Designing a Minibinder Against the TRIM10 B30.2/SPRY Domain

The target was the B30.2/SPRY domain of human tripartite motif-containing protein 10 (TRIM10), and the binder was an 80-residue minibinder.

Target sequence: REMKMFLEKLCFELDYEPAHISLDPQTSHPKLLLSEDHQRAQFSYKWQNSPDNPQRFDRATCVLAHTGITGGRHTWVVSIDLAHGGSCTVGVVSEDVQRKGELRLRPEEGVWAVRLAWGFVSALGSFPTRLTLKEQPRQVRVSLDYEVGWVTFTNAVTREPIYTFTASFTRKVIPFFGLWGRGSSFSLSS

Starting binder sequence: GPSVRDQIAIVALFISPDPGRRAEIARRVAGATEDERNLMRRVIDRLLEEGPGLTEAQRESLRQARASVRAYLREAARRR

Backbone model:
């Protein structure tokens, strides 16, 4: 009985394909400093010389991955290192998510994400909801089932569930990252 | 790719109390594709790490299955 539940949970976890994603500098807000291999971002109070373009976030300190997802089950891990007062937001967005001006981080605007800030995690639904977790995650696993419409967040180290969004995807969905706070950073792994 | 559910079902046979299970385990491991064996190994590792209510006999059965799967994976890697 306990074994059956464990095996069903394991079946769910192992059915996802590890994604090899990299950050797209053309979408990156100028306050984000990206590593040369596009696997890491740091928040910088110095504005980078980043020419504006239609795809670049110009107010939200966010960046997207290069490639989007139009099907299947995919998973990736974000390792997060926050300075005091910093925040990191991870999730997925619709390809047509607003790039210019203030961005409302909620599913109605094509954003499915969680935010780590102030020592806790919030699910960014229609209204942000503070989550009760046994352990503050330092590594968040994001798992996307495109056909079913699930975006699932788990602690990648402890495997504790964080949150699951349910959506109906009809457009390309792109891994999404937000970062704020001097000394804060994140990095990607699969 | 290989069905995760199918490989979990096969690994679950390794902890069943049925007599004569050893021969079926060997047949299943020997008949698996490389991708199926990689999934078996991942499932076995998770069971040994976190599996609830496993007896020492069941753990030993899983370790033997893991050794067999690993031997096949090492041989396949050598041939590349």
């Amino acid at each position: 009985r306990e074994m059956k539940m464990f095996l069903e949970k394991l079946c769910f976890e192992l059915d996802y394909e590890p994604a090899h994603i990299s950050l797209d500098p053309q979408t990156s807000h100028p306050k984000l400093l990206l590593s040369e291999d596009h696997q890491r971002a740091q928040f910088s109070y110095k504005w980078q010389n980043s020419p504006d373009n239609p795809q670049r976030f110009d107010r939200a300190t966010c960046v997207l991955a290069h490639t989007g997802i139009t099907g299947g089950r995919h998973t990736w891990v974000v390792s997060i290192d926050l300075a005091h007062g910093g925040s990191c937001t991870v999730g997925v967005v619709s390809e047509d998510v607003q790039r210019k001006g203030e961005l409302r981080l909620r599913p109605e605007e094509g954003v499915w994400a969680v935010r780590l800030a102030w020592g806790f995690v919030s699910a960014l639904g229609s209204f942000p909801t503070r989550l009760t977790l046994k352990e503050q995650p330092r590594q968040v696993r994001v798992s996307l089932d495109y056909e079913v419409g699930w975006v699932t967040f788990t602690n990648a180290v402890t495997r504790e569930p964080i949150y699951t969004f349910t959506a109906s995807f009809t457009r390309k969905v792109i891994p999404f990252f937000g970062l704020w706070g001097r000394g804060s950073s994140f990095s990607l792994s699969s | 790719g290989p069905s995760v559910r199918d490989q979990i079902a096969i690994v679950a046979l390794f902890i069943s109390p049925d007599p004569g299970r050893r021969a079926e385990i060997a047949r299943r491991v020997a008949g698996a594709t490389e991708d199926e064996r990689n999934l078996m190994r991942r499932v076995i590792d998770r069971l040994l790490e976190e599996g609830p209510g496993l007896t020492e006999a069941q753990r030993e059965s899983l370790r033997q299955a893991r050794a067999s799967v690993r031997a096949y994976l090492r041989e396949a890697a050598r041939r590349r």

The site considered here lay mostly on a helical stretch of the target that included Glu2, Met3, Phe6, Leu7, Leu10, Cys11, Glu13, Leu14 and Asp15. Loop residues Tyr16, Pro18 and Arg159 completed it. All structures and binding effects were computed, not measured.

Each variant was made by mutating the best binder so far, called the parent sequence. The first parent was the starting design, which could not be placed on the target with confidence.

1. With Glu50→Gln, Gly51→Phe and Leu54→Ile, the predicted complex remained as poor as before. The mutations removed a charge from binder helix 3 and made the following loop more hydrophobic. Neither parent nor variant had a reliable binding mode, so no contacts could be compared, and the starting design was kept.

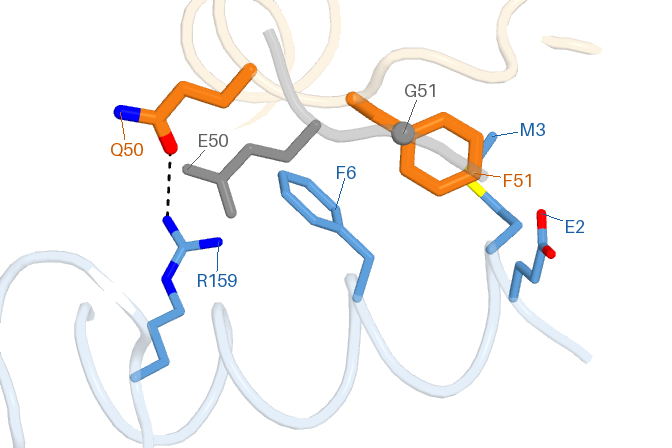
Glu50→Gln and Gly51→Phe are shown with target Glu2, Met3, Phe6 and Arg159, with old side chains in gray, new ones in orange and target residues in blue. Throughout, dashed lines are the polar contacts of just the one model drawn; a bond that most other predictions lack is treated as absent in the text.

2. In this variant, Val4→Ile, Ile8→Phe and Gly51→Phe left the binder no more or less sticky toward the target in the prediction. Larger nonpolar side chains in helix 1 and the loop offered more surface to bury, but no well-defined interface emerged. The parent sequence stayed the same.

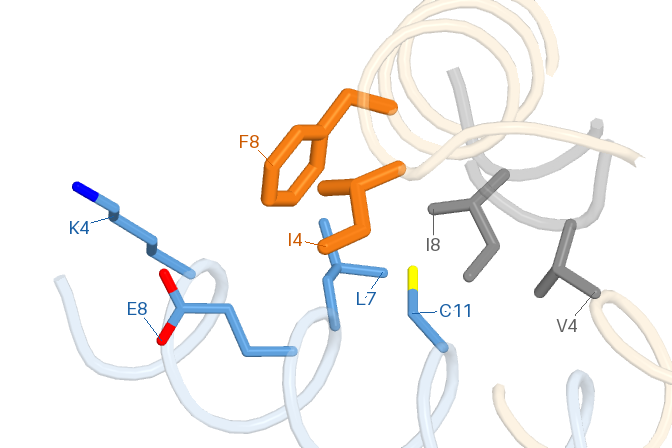
Ile8→Phe and Val4→Ile are shown with target Lys4, Leu7, Glu8 and Cys11, with the old binder laid onto the new pose.

3. What was modeled here was Val4→Leu, Ile8→Phe, Ile25→Ala and Leu47→Met, and the set appeared to leave binding equally poor. These mutations redistributed hydrophobic bulk across binder helices 1, 2 and 3. The binder's position remained uncertain, and none was carried forward.

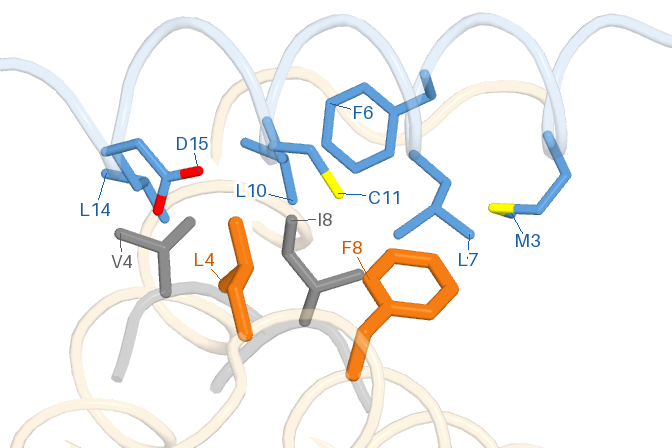
Ile8→Phe and Val4→Leu appear with target residues including Leu7, Leu10, Cys11 and Leu14.

4. Ala12→Leu and Glu50→Phe yielded a binder predicted to grip the target just as poorly as the parent sequence. Helix 1 gained a larger aliphatic side chain and helix 3 traded an acid for an aromatic ring. No trustworthy contacts resulted, and the pair was set aside.

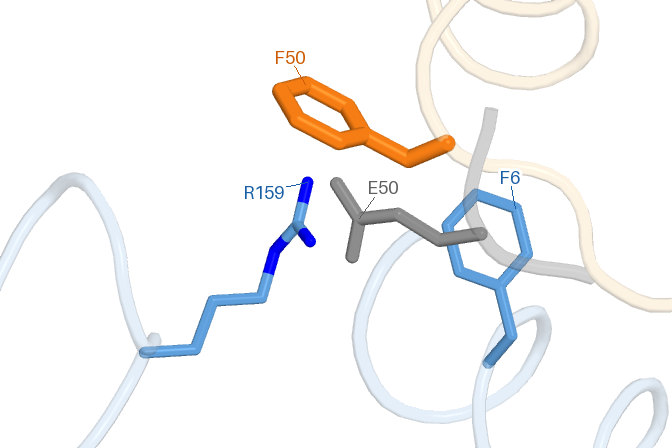
Glu50→Phe is shown with target Phe6 and Arg159.

5. After Gly20→Ala and Glu50→Phe, the modeled complex was no stronger than before. Alanine generally suits a helix better than glycine, but placing it in binder helix 2, alongside the aromatic substitution in helix 3, did not settle the binder onto the target. The parent was unchanged.

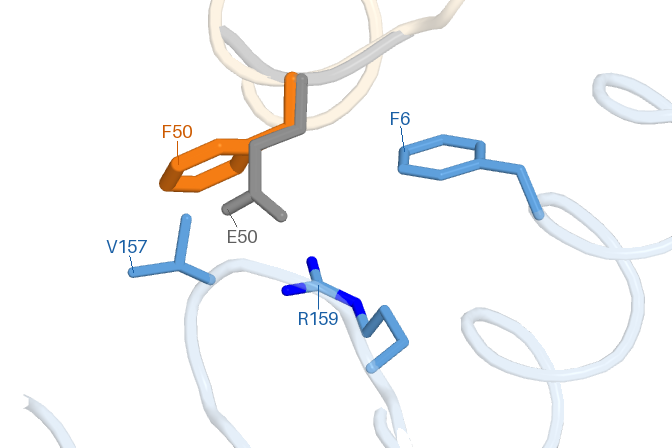
Glu50→Phe appears with target Phe6, Val157 and Arg159, with the old binder superimposed on the new pose.

6. In this variant, Ile8→Tyr, Ile15→Tyr and Arg46→Asp made no difference to the binder's predicted stickiness. Two tyrosines on helix 1 and a charge reversal on helix 3 still left the docking unresolved, so little could be learned about any one position. The starting design remained the parent.

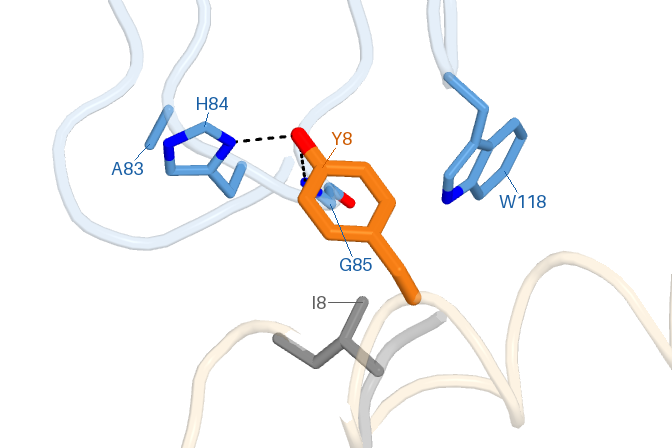
Ile8→Tyr is shown with target Ala83, His84, Gly85 and Trp118, with the old binder laid onto the new pose.

7. The mutations modeled in this case were Val4→Pro, Val43→Ala and Glu50→Asp, and they appeared to enhance binding. A defined interface now emerged. In binder helix 1, Pro4 rested against target Cys11, Leu14 and Asp15. In helix 3, Ala43 just grazed target Leu10 and Leu14, while Asp50 lay against target Phe6 and formed a salt bridge with Arg159. Proline is well tolerated at the start of a helix, and the small alanine may have let the two proteins approach more closely, but no single mutation could be credited. This variant became the parent sequence.

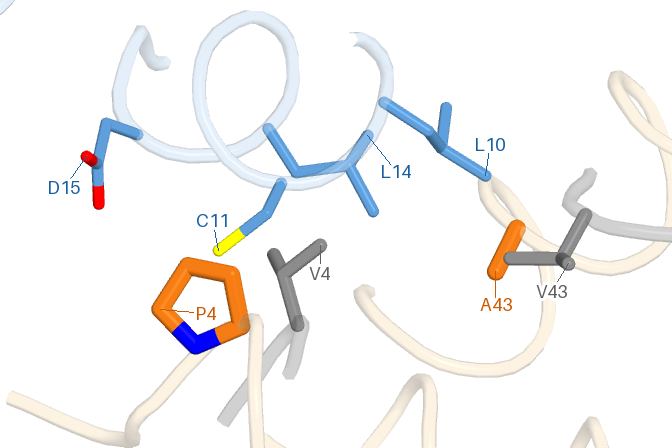
Val4→Pro and Val43→Ala are shown with target Leu10, Cys11, Leu14 and Asp15.

8. Ala12→Leu and Leu39→Val yielded a binder expected to grip the target slightly more firmly than its parent. Binder Ala12 had made no lasting contact, whereas Leu12 reached from helix 1 to target Leu7. On helix 3, Val39 kept the contact with target Leu14 that leucine had made. Elsewhere, packing was lost between binder Ile8 and target Leu7, binder Ile15 and target Met3, and binder Arg46 and target Glu13. This trade may explain why the gain was small. Both mutations were carried forward.

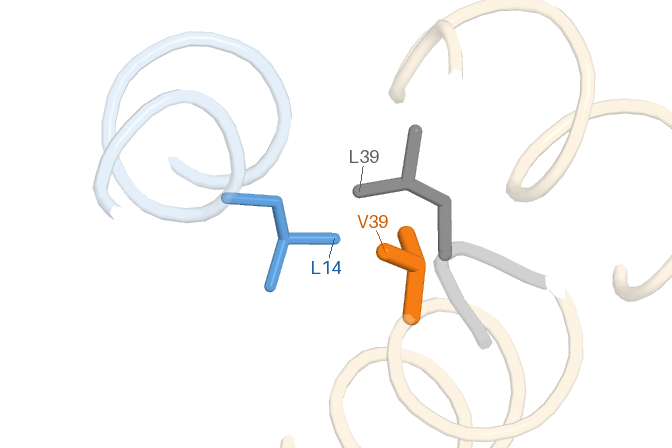
Leu39→Val appears with target Leu14.

9. Owing to Asp6→Glu, Asn38→Glu, Leu47→Tyr and Gln64→Glu, the predicted complex weakened greatly, and the binder could no longer be placed reliably. Of the four original residues, only Leu47 on helix 3 had steadily touched the target, at Met3 and Phe6. A larger ring with a polar hydroxyl may have fitted poorly against that nonpolar pair, although the other mutations could have contributed. The variant was discarded.

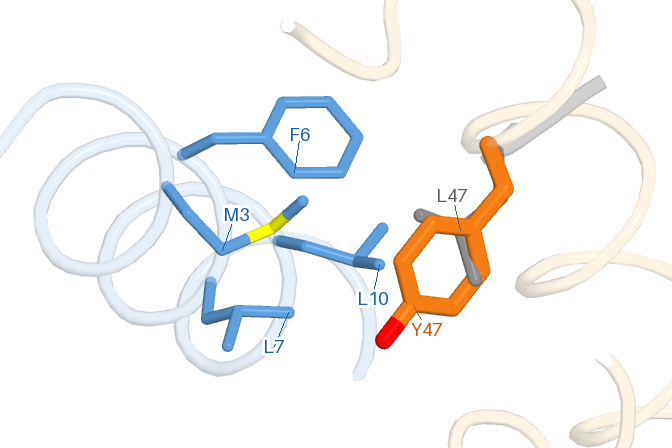
Leu47→Tyr is shown with target Met3, Phe6, Leu7 and Leu10.

10. In this variant, Leu12→Trp and Arg46→Asn rendered the modeled binder far less sticky, with no dependable binding mode. Binder Arg46 had lain along target Phe6, Leu10 and Arg159 and formed a salt bridge with Glu13, despite sharing a positive charge with Arg159. Asparagine has neither that reach nor that charge. Tryptophan may also have been too bulky where binder Leu12 had met target Leu7. The two effects could not be separated, and the parent was kept.

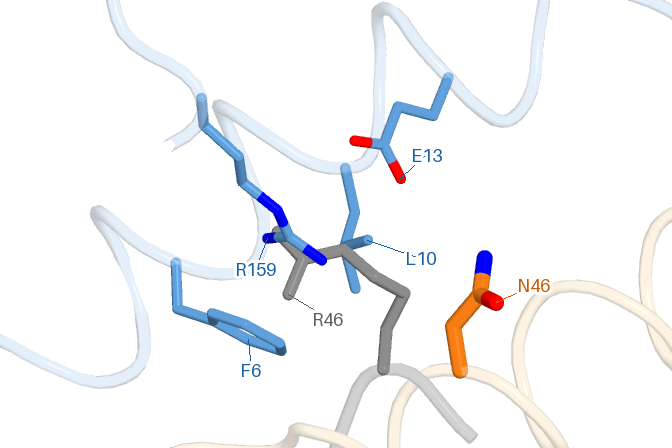
Arg46→Asn appears with target Phe6, Leu10, Glu13 and Arg159.

11. What was modeled here was Asp6→Glu with Asn38→Ala, and the pair appeared to impair binding. Neither position, in binder helices 1 and 3 respectively, held a steady target contact before or after. Binder Pro4 lost its contact with target Asp15 and binder Arg5 its contact with target Cys11, while binder Arg46 gained packing against target Glu13. The start of helix 1 may have shifted, but any such effect was indirect. The variant was not adopted.

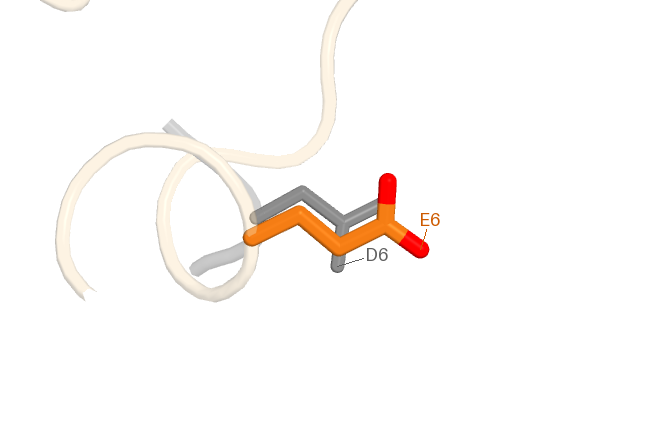
Asp6→Glu is shown with no target residue close enough to be drawn.

12. Ser3→Asn, Ile15→Leu and Asn38→Ala yielded a binder predicted to grip slightly less firmly than the parent sequence. These positions, in the opening loop, helix 1 and helix 3, made no persistent target contact in either design. Binder Arg46 gained packing against target Glu13, and binder Leu54 lost touch with target Met3. The contacts did not clearly explain the small decline, and the parent stood.

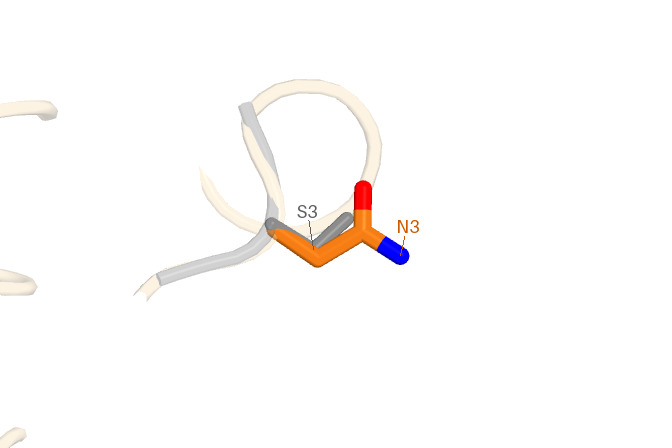
Ser3→Asn appears with no target residue near enough to be included.

13. Owing to Asp6→Glu, Ile15→Leu, Ile25→Gly and Gln64→Glu, the computed complex strengthened. None of these residues, spread over binder helices 1, 2 and 4, engaged the target steadily before or after. The only contact change was that binder Leu54 parted from target Met3, so the contacts did not explain the gain. A change in how the binder's helices packed together was one possibility. Only Ile25→Gly had not been tried before, but the combination was also new, so its role was not isolated. All four mutations entered the parent sequence.

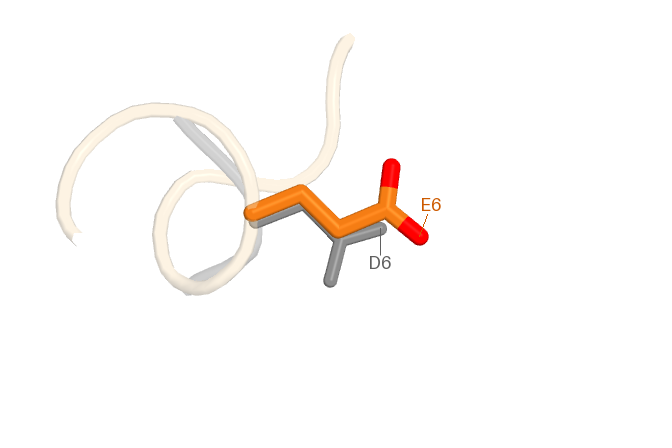
Asp6→Glu is shown without target residues, none being close enough to draw.

14. In this variant, Arg5→Ile and Ala43→Met rendered the binder far less sticky in the prediction, and its placement became uncertain. Arg5 on binder helix 1 had leaned on target Cys11, while Ala43 on helix 3 had only brushed target Leu10 and Leu14. Light contact need not mean spare room, and methionine may have pushed the helices apart. The β-branched isoleucine could also have disturbed helix 1. Neither mutation was kept.

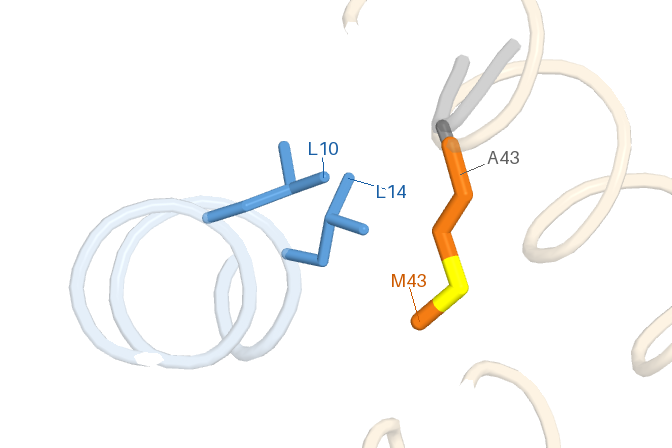
Ala43→Met appears with target Leu10 and Leu14.

15. The mutations modeled in this case were Val39→Trp, Arg46→Gln, Leu47→Ile and Glu49→Tyr, and they appeared to impair binding severely, leaving no credible docking. All four replaced interface residues on binder helix 3. The neutral replacements for Arg46 and Glu49 could not form the salt bridges to target Glu13 and Arg159, respectively. The other two mutations reshaped side chains that had met target Leu14 (from Val39) and Met3 and Phe6 (from Leu47). Lost charge pairing, poor fit or both could have been responsible. The parent was retained.

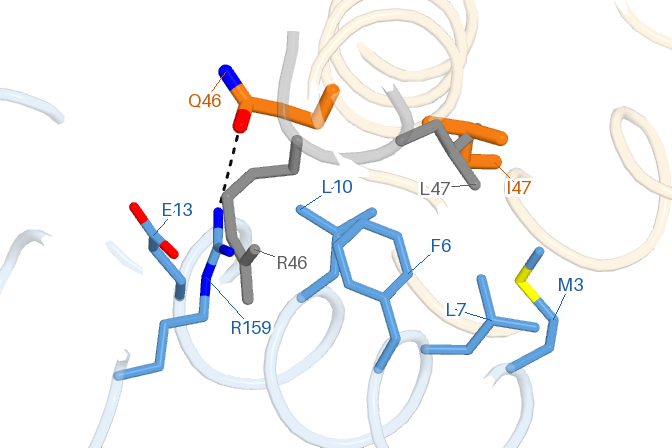
Arg46→Gln and Leu47→Ile are shown with target Met3, Phe6, Leu7, Leu10, Glu13 and Arg159.

16. Arg5→Leu and Arg46→Lys yielded a binder expected to grip slightly less firmly than its parent. Binder Leu5 only skimmed target Cys11, against which arginine had rested. Binder Lys46 kept the salt bridge with target Glu13 and the contact with Leu10, but no longer packed against Phe6 or Arg159, and its charge lay near both target Arg141 and Arg159. The mild decline suggested that a long, positive side chain preserved much of the role of Arg46. It also hinted that methionine had been the larger problem in variant 14, although leucine and isoleucine are not equivalent. The parent was kept.

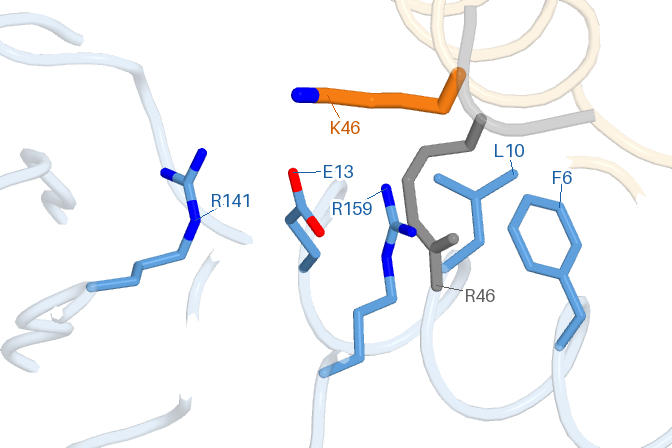
Arg46→Lys appears with target Phe6, Leu10, Glu13, Arg141 and Arg159.

17. Owing to Arg5→Glu and Arg46→Glu, the predicted complex weakened greatly and lost its defined arrangement. In the parent, binder Arg5 had touched target Cys11 and binder Arg46 had paired with target Glu13. Glutamate at position 46 would be expected to turn that attraction into repulsion, though the charge reversal at position 5 may have added to the loss. The variant was discarded.

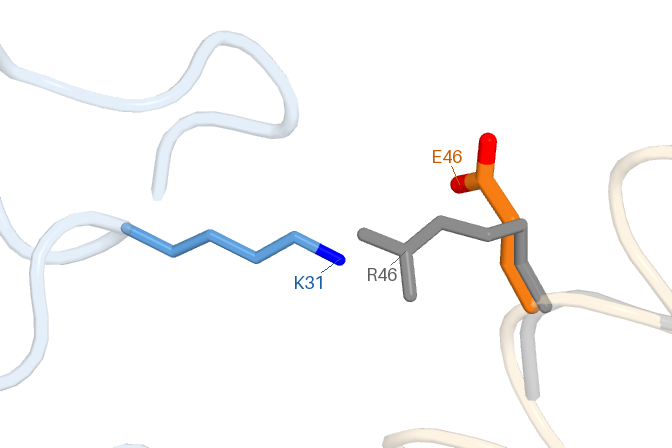
Arg46→Glu is shown with target Lys31, with the old binder superimposed on the new pose.

The best design overall was variant 13, which carried Val4→Pro, Asp6→Glu, Ala12→Leu, Ile15→Leu, Ile25→Gly, Leu39→Val, Val43→Ala, Glu50→Asp and Gln64→Glu. It was predicted to bind far better than the starting design, although confidence in its interface was only moderate.

Final binder sequence: GPSPREQIAIVLLFLSPDPGRRAEGARRVAGATEDERNVMRRAIDRLLEDGPGLTEAQRESLREARASVRAYLREAARRR

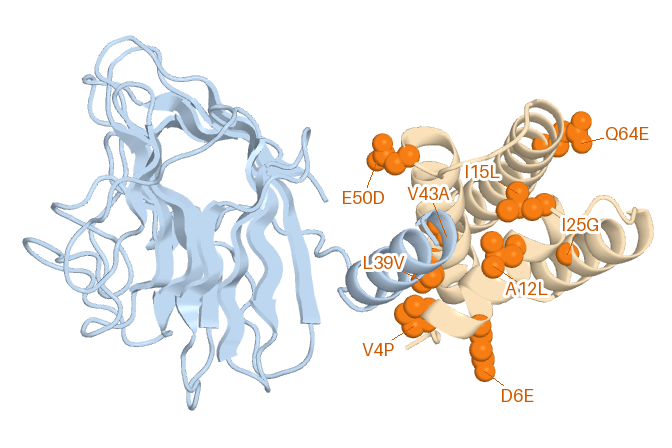
The whole final complex is shown with the target in pale blue, the binder in pale orange and the side chains that differ from the start as orange spheres.

Overall, the predictions favored a binder that covered the target's nonpolar helical face with moderately sized side chains from helices 1 and 3. Binder Pro4 and Ile8 gathered around target Cys11 and Leu14, and binder Val39 also met Leu14. Binder Leu12 reached target Leu7, while binder Leu47 and the loop residue Pro52 covered target Met3 and Phe6. A small residue seemed to suit binder position 43.

The favored design bordered this patch with polar partners. Binder position 46 appeared to need a long, positive side chain, with arginine both pairing with target Glu13 and lying across Phe6 and Leu10. The binder's acidic Glu49 and Asp50 paired with target Arg159, its Arg42 hydrogen-bonded to the backbone of target Tyr16, and its Arg5 rested on target Cys11.

The predictions disfavored variants with bulky replacements at binder positions 12, 39, 43 or 47, and those that neutralized or reversed the charge at position 46. Because these mutations always came with others, each preference remained an inference. Residues outside the interface also moved predicted binding in both directions, so contacts alone were an incomplete guide.